# Side-chain replacements in a minibinder against a bacterial DUF1330 protein

The surface covered by the binder is almost entirely loop, a stretch of a bacterial DUF1330 domain-containing protein with a helix bordering it. It offers a mixture of nonpolar side chains, positive charges and backbone groups available for hydrogen bonding.

Target sequence: MSNEYEWATDPKWVQETMAGWDMSKPVGMLNLLKFRRYAKYASDTNELPCSGAEAYSRYAVLIKPMLDAIGAKVTHSEYLTMLGPPDEWDRAFIVRYEHASDLVNLTQNPDYHLVAPHRTAALADTRLVMMDFDDSGLF

Starting binder, 78 residues: SEEEAFQKALKKFKALVREVFNRAAEVVDPNDPEEVKTVDSFIKVSHAFFAPGGQTPELLEELLSLWSQLEEIIEKHQ

The loop runs from target Arg36 to Ser51, and the binder meets it mainly with its first two helices. All structures and binding outcomes here are computational estimates, and none has been measured. Each variant is made from, and compared with, the best design so far, called the template. Replacements are always in the binder.

## Isoleucine 43 to leucine and phenylalanine 50 to leucine

Replacing isoleucine 43 and phenylalanine 50 with leucines lowers computed binding. In helix 2, Ile43 lies against target Tyr38, Pro49 and Cys50, and leucine fails to keep the tyrosine contact. Leu50 still meets target Leu48. Binder Phe42 and His47 also lose packing, which may outweigh a new salt bridge from binder Asp40 to target Arg37. The template is unchanged.

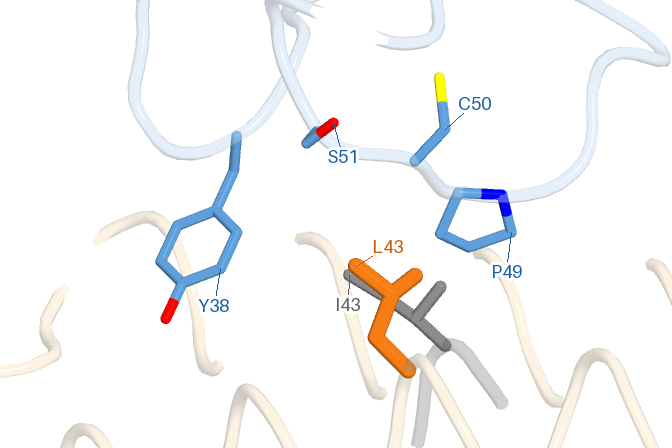
Isoleucine 43 to leucine near target Tyr38, Pro49 and Cys50, with the old side chain gray, the new one orange and target residues blue. In every panel, a dashed line is a polar contact in that particular model; the text counts only contacts that most of the models share.

## Alanine 15 to glutamate

With alanine 15 changed to glutamate, computed binding holds about level. Neither side chain makes steady contact with the target from this helix 1 position, so the added charge apparently finds no partner. Alanine stays.

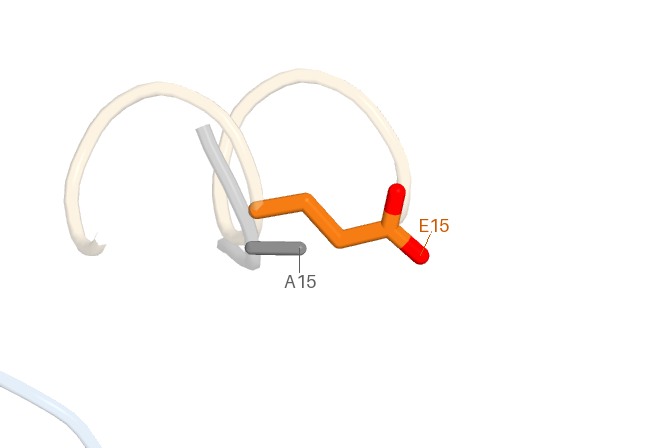
Alanine 15 to glutamate, with no target residue near enough to be drawn.

## Alanine 15 to valine and valine 36 to isoleucine

Changing alanine 15 to valine and valine 36 to isoleucine makes the design more likely to bind, by the model. Val15 just reaches target Ser43. In helix 2, Val36 only grazes target Arg37 and Tyr38, whereas the longer isoleucine rests against both. Filling that gap is a plausible cause, although the replacements are not separated. Both enter the template.

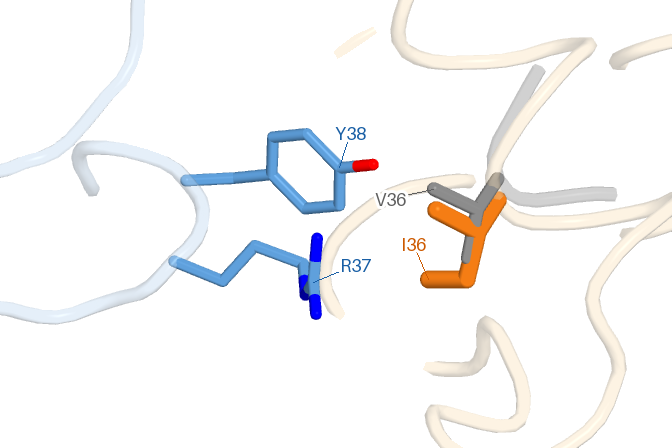
Valine 36 to isoleucine beside target Arg37 and Tyr38.

## Valine 17 to isoleucine and aspartate 40 to methionine

Computed binding falls sharply when valine 17 goes to isoleucine and aspartate 40 to methionine. In the template, Val17 touches target Pro49, and Asp40 hydrogen-bonds to target Tyr38, a role methionine suits poorly. The model cannot place this variant reliably, so its contacts are unknown. It is discarded.

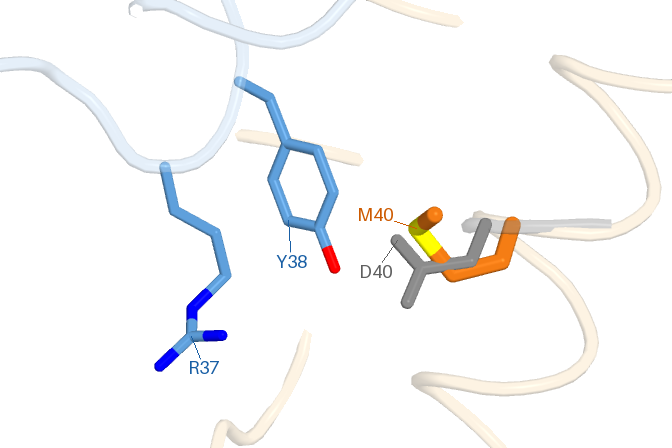
Aspartate 40 to methionine near target Arg37 and Tyr38.

## Aspartate 40 to leucine

On its own, aspartate 40 to leucine leaves the design far less likely to bind, by the model. Again no dependable arrangement of the complex emerges. Leucine resembles aspartate in shape but cannot accept a hydrogen bond, which suggests that target Tyr38 needs a polar partner here. Asp40 is retained.

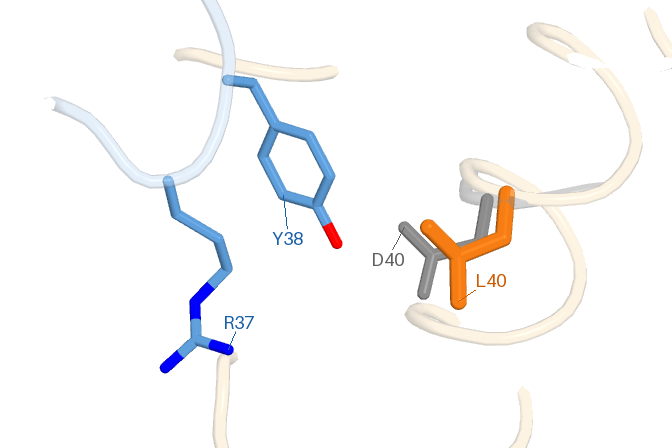
Aspartate 40 to leucine next to target Arg37 and Tyr38.

## Alanine 25 to glutamine and glutamate 26 to lysine

Alanine 25 to glutamine, combined with glutamate 26 to lysine, sends computed binding steeply down. Late in helix 1, Ala25 sits against target Tyr38, which the larger glutamine only brushes. Lys26 gives up the salt bridge to target Lys40 and brings a like charge near it. Binder Asn22 also loses its hydrogen bond to the backbone of target Tyr41. Poor fit and repulsion could both contribute, and neither replacement is kept.

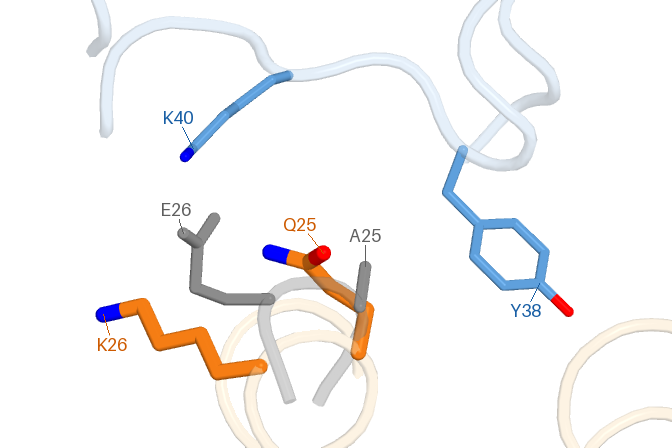
Alanine 25 to glutamine and glutamate 26 to lysine, with target Tyr38 and Lys40.

## Asparagine 22 to phenylalanine and aspartate 40 to glutamate

The variant carrying asparagine 22 to phenylalanine and aspartate 40 to glutamate shows a large drop in computed binding. Phe22 leans on target Lys40 but cannot supply the hydrogen bond to the target Tyr41 backbone. Glu40 preserves both the bond and the packing with target Tyr38. Suspicion therefore falls on position 22, though glutamate's extra length may also cost something. The template stands.

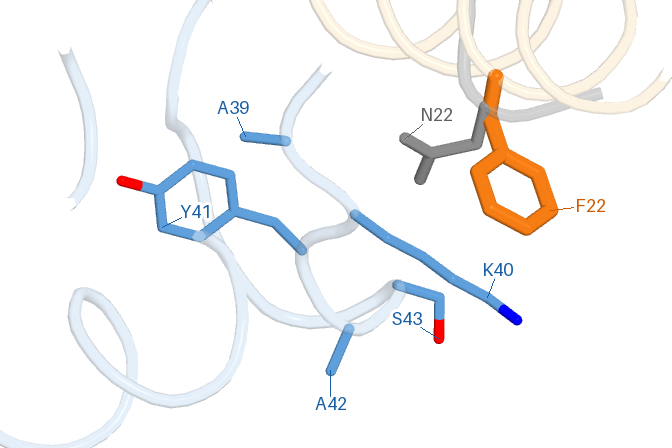
Asparagine 22 to phenylalanine beside target Lys40 and Tyr41.

## Phenylalanine 21 to tyrosine

Phenylalanine 21 to tyrosine makes binding less likely, by the model. The helix 1 ring still lies against target Tyr38 and Pro49, and its new hydroxyl bonds to the backbone of target Ala39 and Cys50. Binder Asp40 gains a salt bridge to target Arg37, but binder Lys14 and Phe42 lose packing. Accommodating the hydroxyl may cost more than its bonds return. Phenylalanine remains.

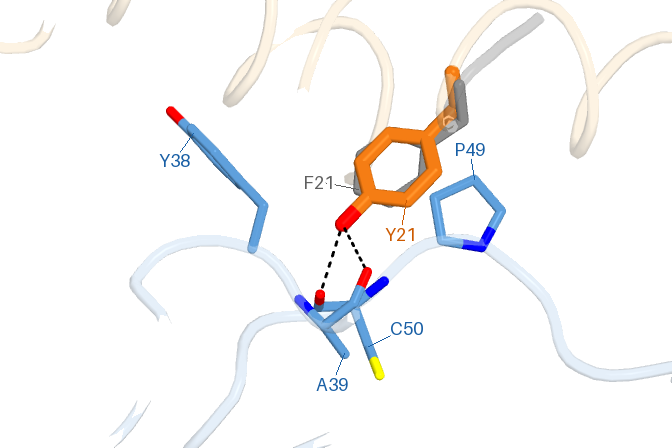
Phenylalanine 21 to tyrosine among target Tyr38, Ala39, Pro49 and Cys50.

## Alanine 25 to glycine and tryptophan 67 to tyrosine

Computed binding goes up with alanine 25 to glycine and tryptophan 67 to tyrosine. Gly25 has less contact with target Tyr38, but binder Asn22 and Glu26 now lie against target Lys40, and Glu26 adds a salt bridge to target Arg36. Removing the methyl group may let the helix settle closer. Position 67, in helix 3, has no steady target contact before or after, yet an indirect effect is possible. This pair is carried forward.

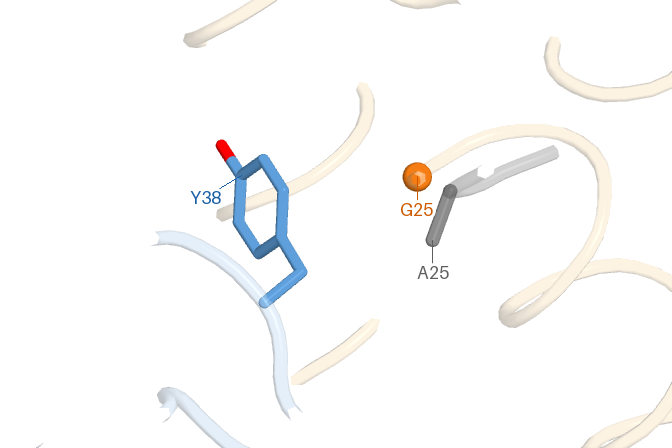
Alanine 25 to glycine next to target Tyr38.

## Valine 39 to isoleucine and phenylalanine 42 to leucine

Valine 39 to isoleucine and phenylalanine 42 to leucine together leave computed binding much as it was. These helix 2 positions keep their contacts with target Tyr38 and Pro49, respectively, although binder Ser46 comes away from the proline. Similar nonpolar side chains seem to serve equally well, and the template is not updated.

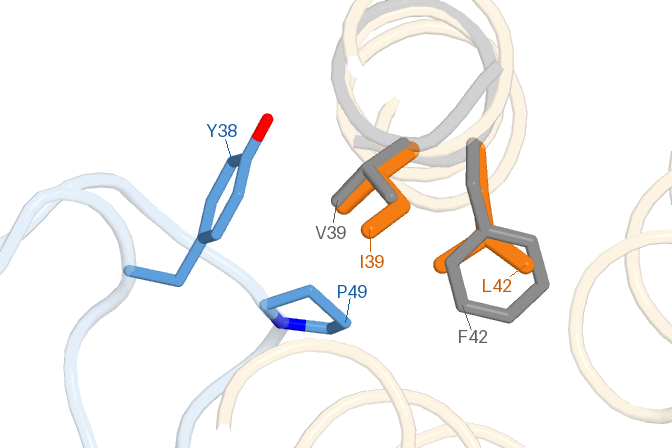
Valine 39 to isoleucine and phenylalanine 42 to leucine, with target Tyr38 and Pro49.

## Phenylalanine 50 to valine

After phenylalanine 50 to valine, the design is about as likely to bind as before, by the model. Valine still reaches target Leu48, so this contact appears not to need a ring. That hints that position 43 caused the earlier loss with the paired leucines. Phe50 stays.

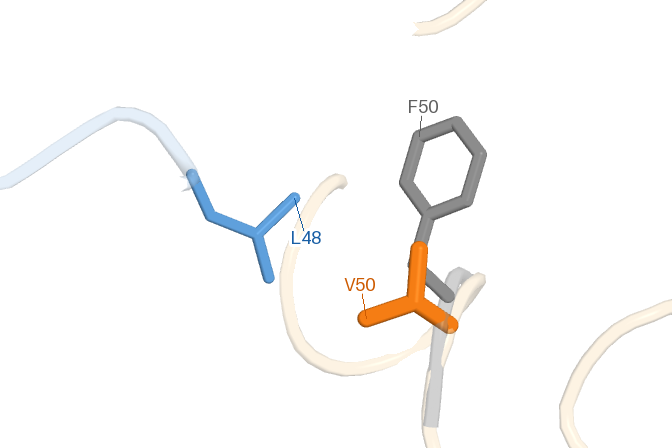
Phenylalanine 50 to valine beside target Leu48.

## Valine 17 to serine and glycine 25 to methionine

Introducing valine 17 to serine with glycine 25 to methionine greatly reduces computed binding. The small, polar Ser17 loses contact with target Pro49. Met25 presses on target Tyr38, while binder Arg18 parts from target Ser43 and binder Asn22 from target Lys40. Methionine may prop the helix away from the loop, but the serine could share the blame. Both are dropped.

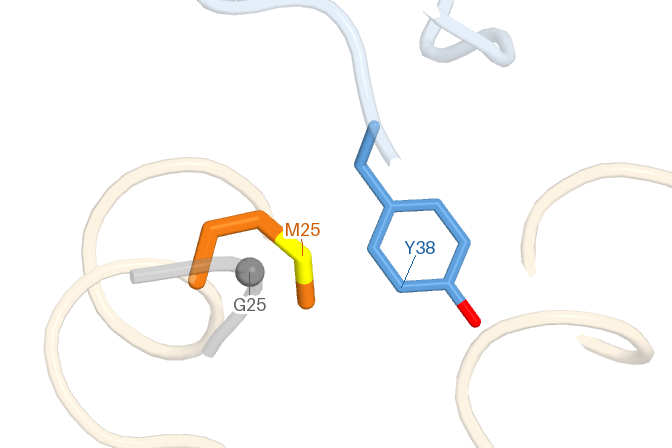
Glycine 25 to methionine against target Tyr38.

## Valine 15 to glutamate and valine 17 to leucine

Little happens to computed binding with valine 15 to glutamate and valine 17 to leucine. Position 15 skims target Ser43 in either form, and Leu17 touches target Pro49 more lightly than valine does. A slightly looser nonpolar contact seems tolerable here. The template keeps both valines.

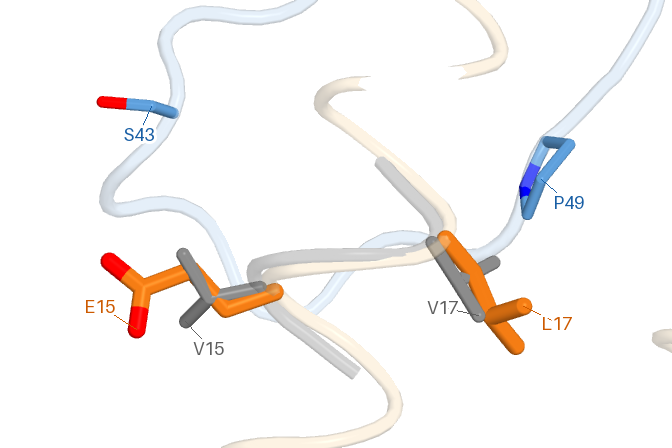
Valine 15 to glutamate and valine 17 to leucine, with target Ser43 and Pro49.

## Lysine 14 to arginine and valine 15 to isoleucine

Lysine 14 to arginine, paired with valine 15 to isoleucine, yields no clear change in computed binding. Like lysine, arginine lies along target Leu48 and hydrogen-bonds to target Asn46, in its case through the backbone. Ile15 remains at the fringe of target Ser43. These conservative replacements are not adopted.

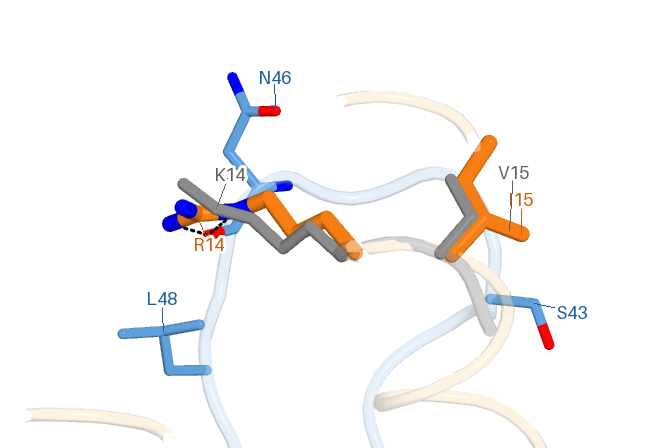
Lysine 14 to arginine and valine 15 to isoleucine near target Ser43, Asn46 and Leu48.

## Arginine 18 to glutamine

Arginine 18 to glutamine raises computed binding. From helix 1, arginine hydrogen-bonds to the backbone of target Ser43, Thr45 and Glu47. Glutamine gives up those bonds but still nestles against Ser43 and Thr45. Meanwhile binder Lys14 bonds to the target Asn46 backbone, and binder Val15 closes on target Ser43. A shorter, neutral side chain may let its neighbours fit better and cost less to shield from water. This variant becomes the template.

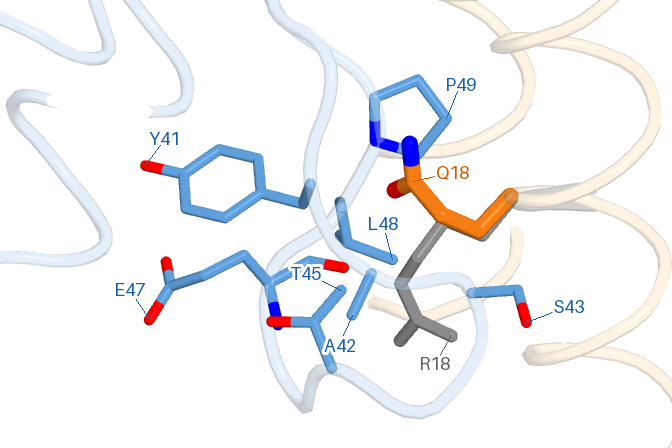
Arginine 18 to glutamine beside target Ser43, Thr45 and Glu47.

## Glutamine 18 to serine and glutamate 19 to leucine

By the model, glutamine 18 to serine with glutamate 19 to leucine is less likely to bind. Ser18 bonds to the target Glu47 backbone but lacks glutamine's packing against target Ser43 and Thr45. Leu19 has a fainter contact with Ser43 than glutamate has, and the recent gains of binder Lys14 and Val15 disappear. This part of the loop seems left poorly covered, and the pair is rejected.

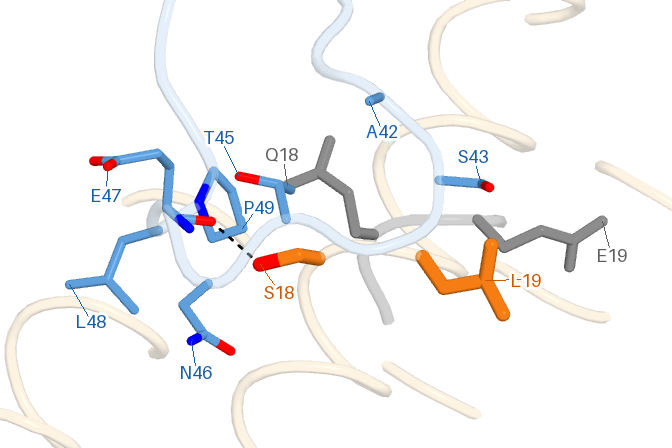
Glutamine 18 to serine and glutamate 19 to leucine near target Ser43, Thr45 and Glu47.

## Phenylalanine 21 to leucine and glycine 25 to lysine

Computed binding drops heavily on changing phenylalanine 21 to leucine and glycine 25 to lysine. The template's Phe21 spans target Tyr38, Pro49 and Cys50. Leucine would offer less surface, and lysine would add bulk and charge beside Tyr38. Both explanations are conjecture, since the predicted complex is too uncertain to read. The template carries on unaltered.

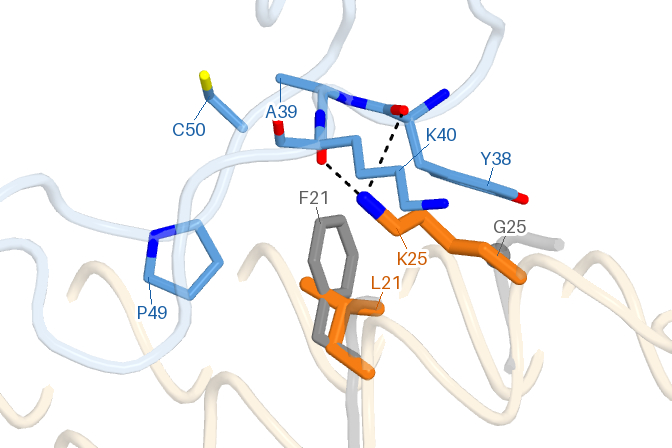
Phenylalanine 21 to leucine and glycine 25 to lysine, with target Tyr38, Lys40, Pro49 and Cys50.

## Histidine 47 to glycine

Histidine 47 to glycine has little effect on computed binding. In helix 2, histidine rests on target Leu48 and bonds to the target Pro49 backbone, whereas glycine keeps only a faint touch on the leucine. The contacts do not explain why that loss costs so little. His47 is left in place.

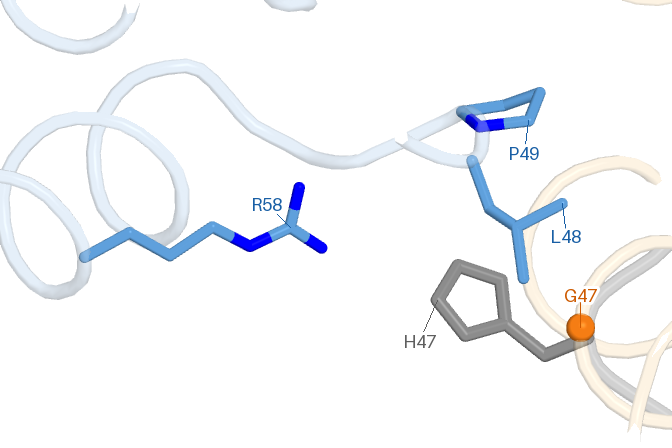
Histidine 47 to glycine near target Leu48, Pro49 and Arg58.

## Glutamate 26 to aspartate and phenylalanine 42 to valine

With glutamate 26 to aspartate and phenylalanine 42 to valine, computed binding is essentially steady. The shorter acid keeps the salt bridge to target Lys40 but not to target Arg36, suggesting that the latter is dispensable. Position 42 only grazes target Pro49 either way. Binder Val17 and Ile36 lose some packing without evident penalty. Neither replacement is taken up.

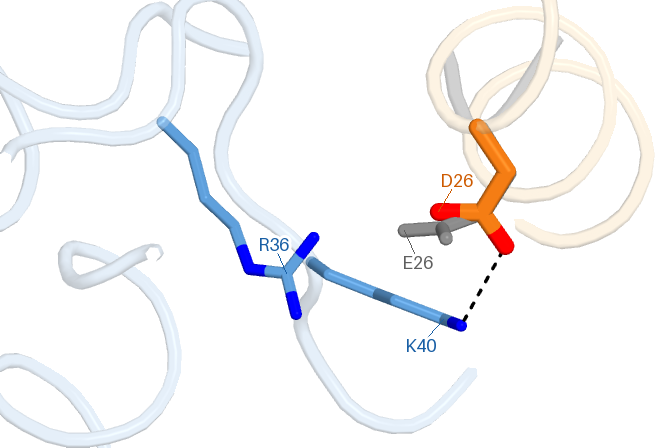
Glutamate 26 to aspartate with target Arg36 and Lys40.

## The resulting design and what the target favors

The best design is the Gln18 variant, which also carries Val15, Gly25, Ile36 and Tyr67. Its computed binding is far above that of the starting binder, and its interface is predicted with confidence.

Final sequence: SEEEAFQKALKKFKVLVQEVFNRAGEVVDPNDPEEIKTVDSFIKVSHAFFAPGGQTPELLEELLSLYSQLEEIIEKHQ

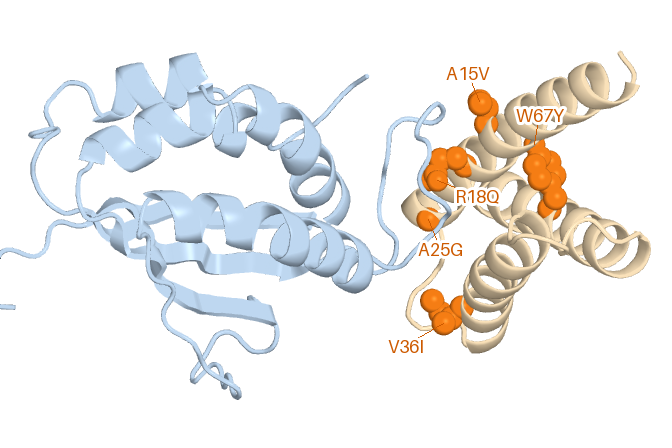
The whole final complex, with the target pale blue, the binder pale orange and side chains that differ from the start as orange spheres.

The predictions favor nonpolar cover for target Tyr38, Pro49 and Cys50, supplied by binder Phe21 and Ile43 and flanked by Val17, Ile36 and Val39. They also favor well-placed polar partners: binder Asp40 for target Tyr38, Asn22 for the target Tyr41 backbone, and an acid at position 26 for target Lys40. Against target Ser43 and Thr45, the mid-sized, neutral Gln18 is preferred. Position 25 appears best kept very small, since every larger side chain tried there, always with a second replacement, accompanies a large predicted loss. Binder positions 15, 42, 47 and 50 are more forgiving.

The clearest things to avoid, by the model, are a nonpolar residue at binder position 40 and a hydroxyl on the ring at 21. Paired replacements also argue against bulk at 25, positive charge at 26 and an aromatic ring at 22. Overall, the predictions favor a close fit to this loop over simply adding hydrogen bonds.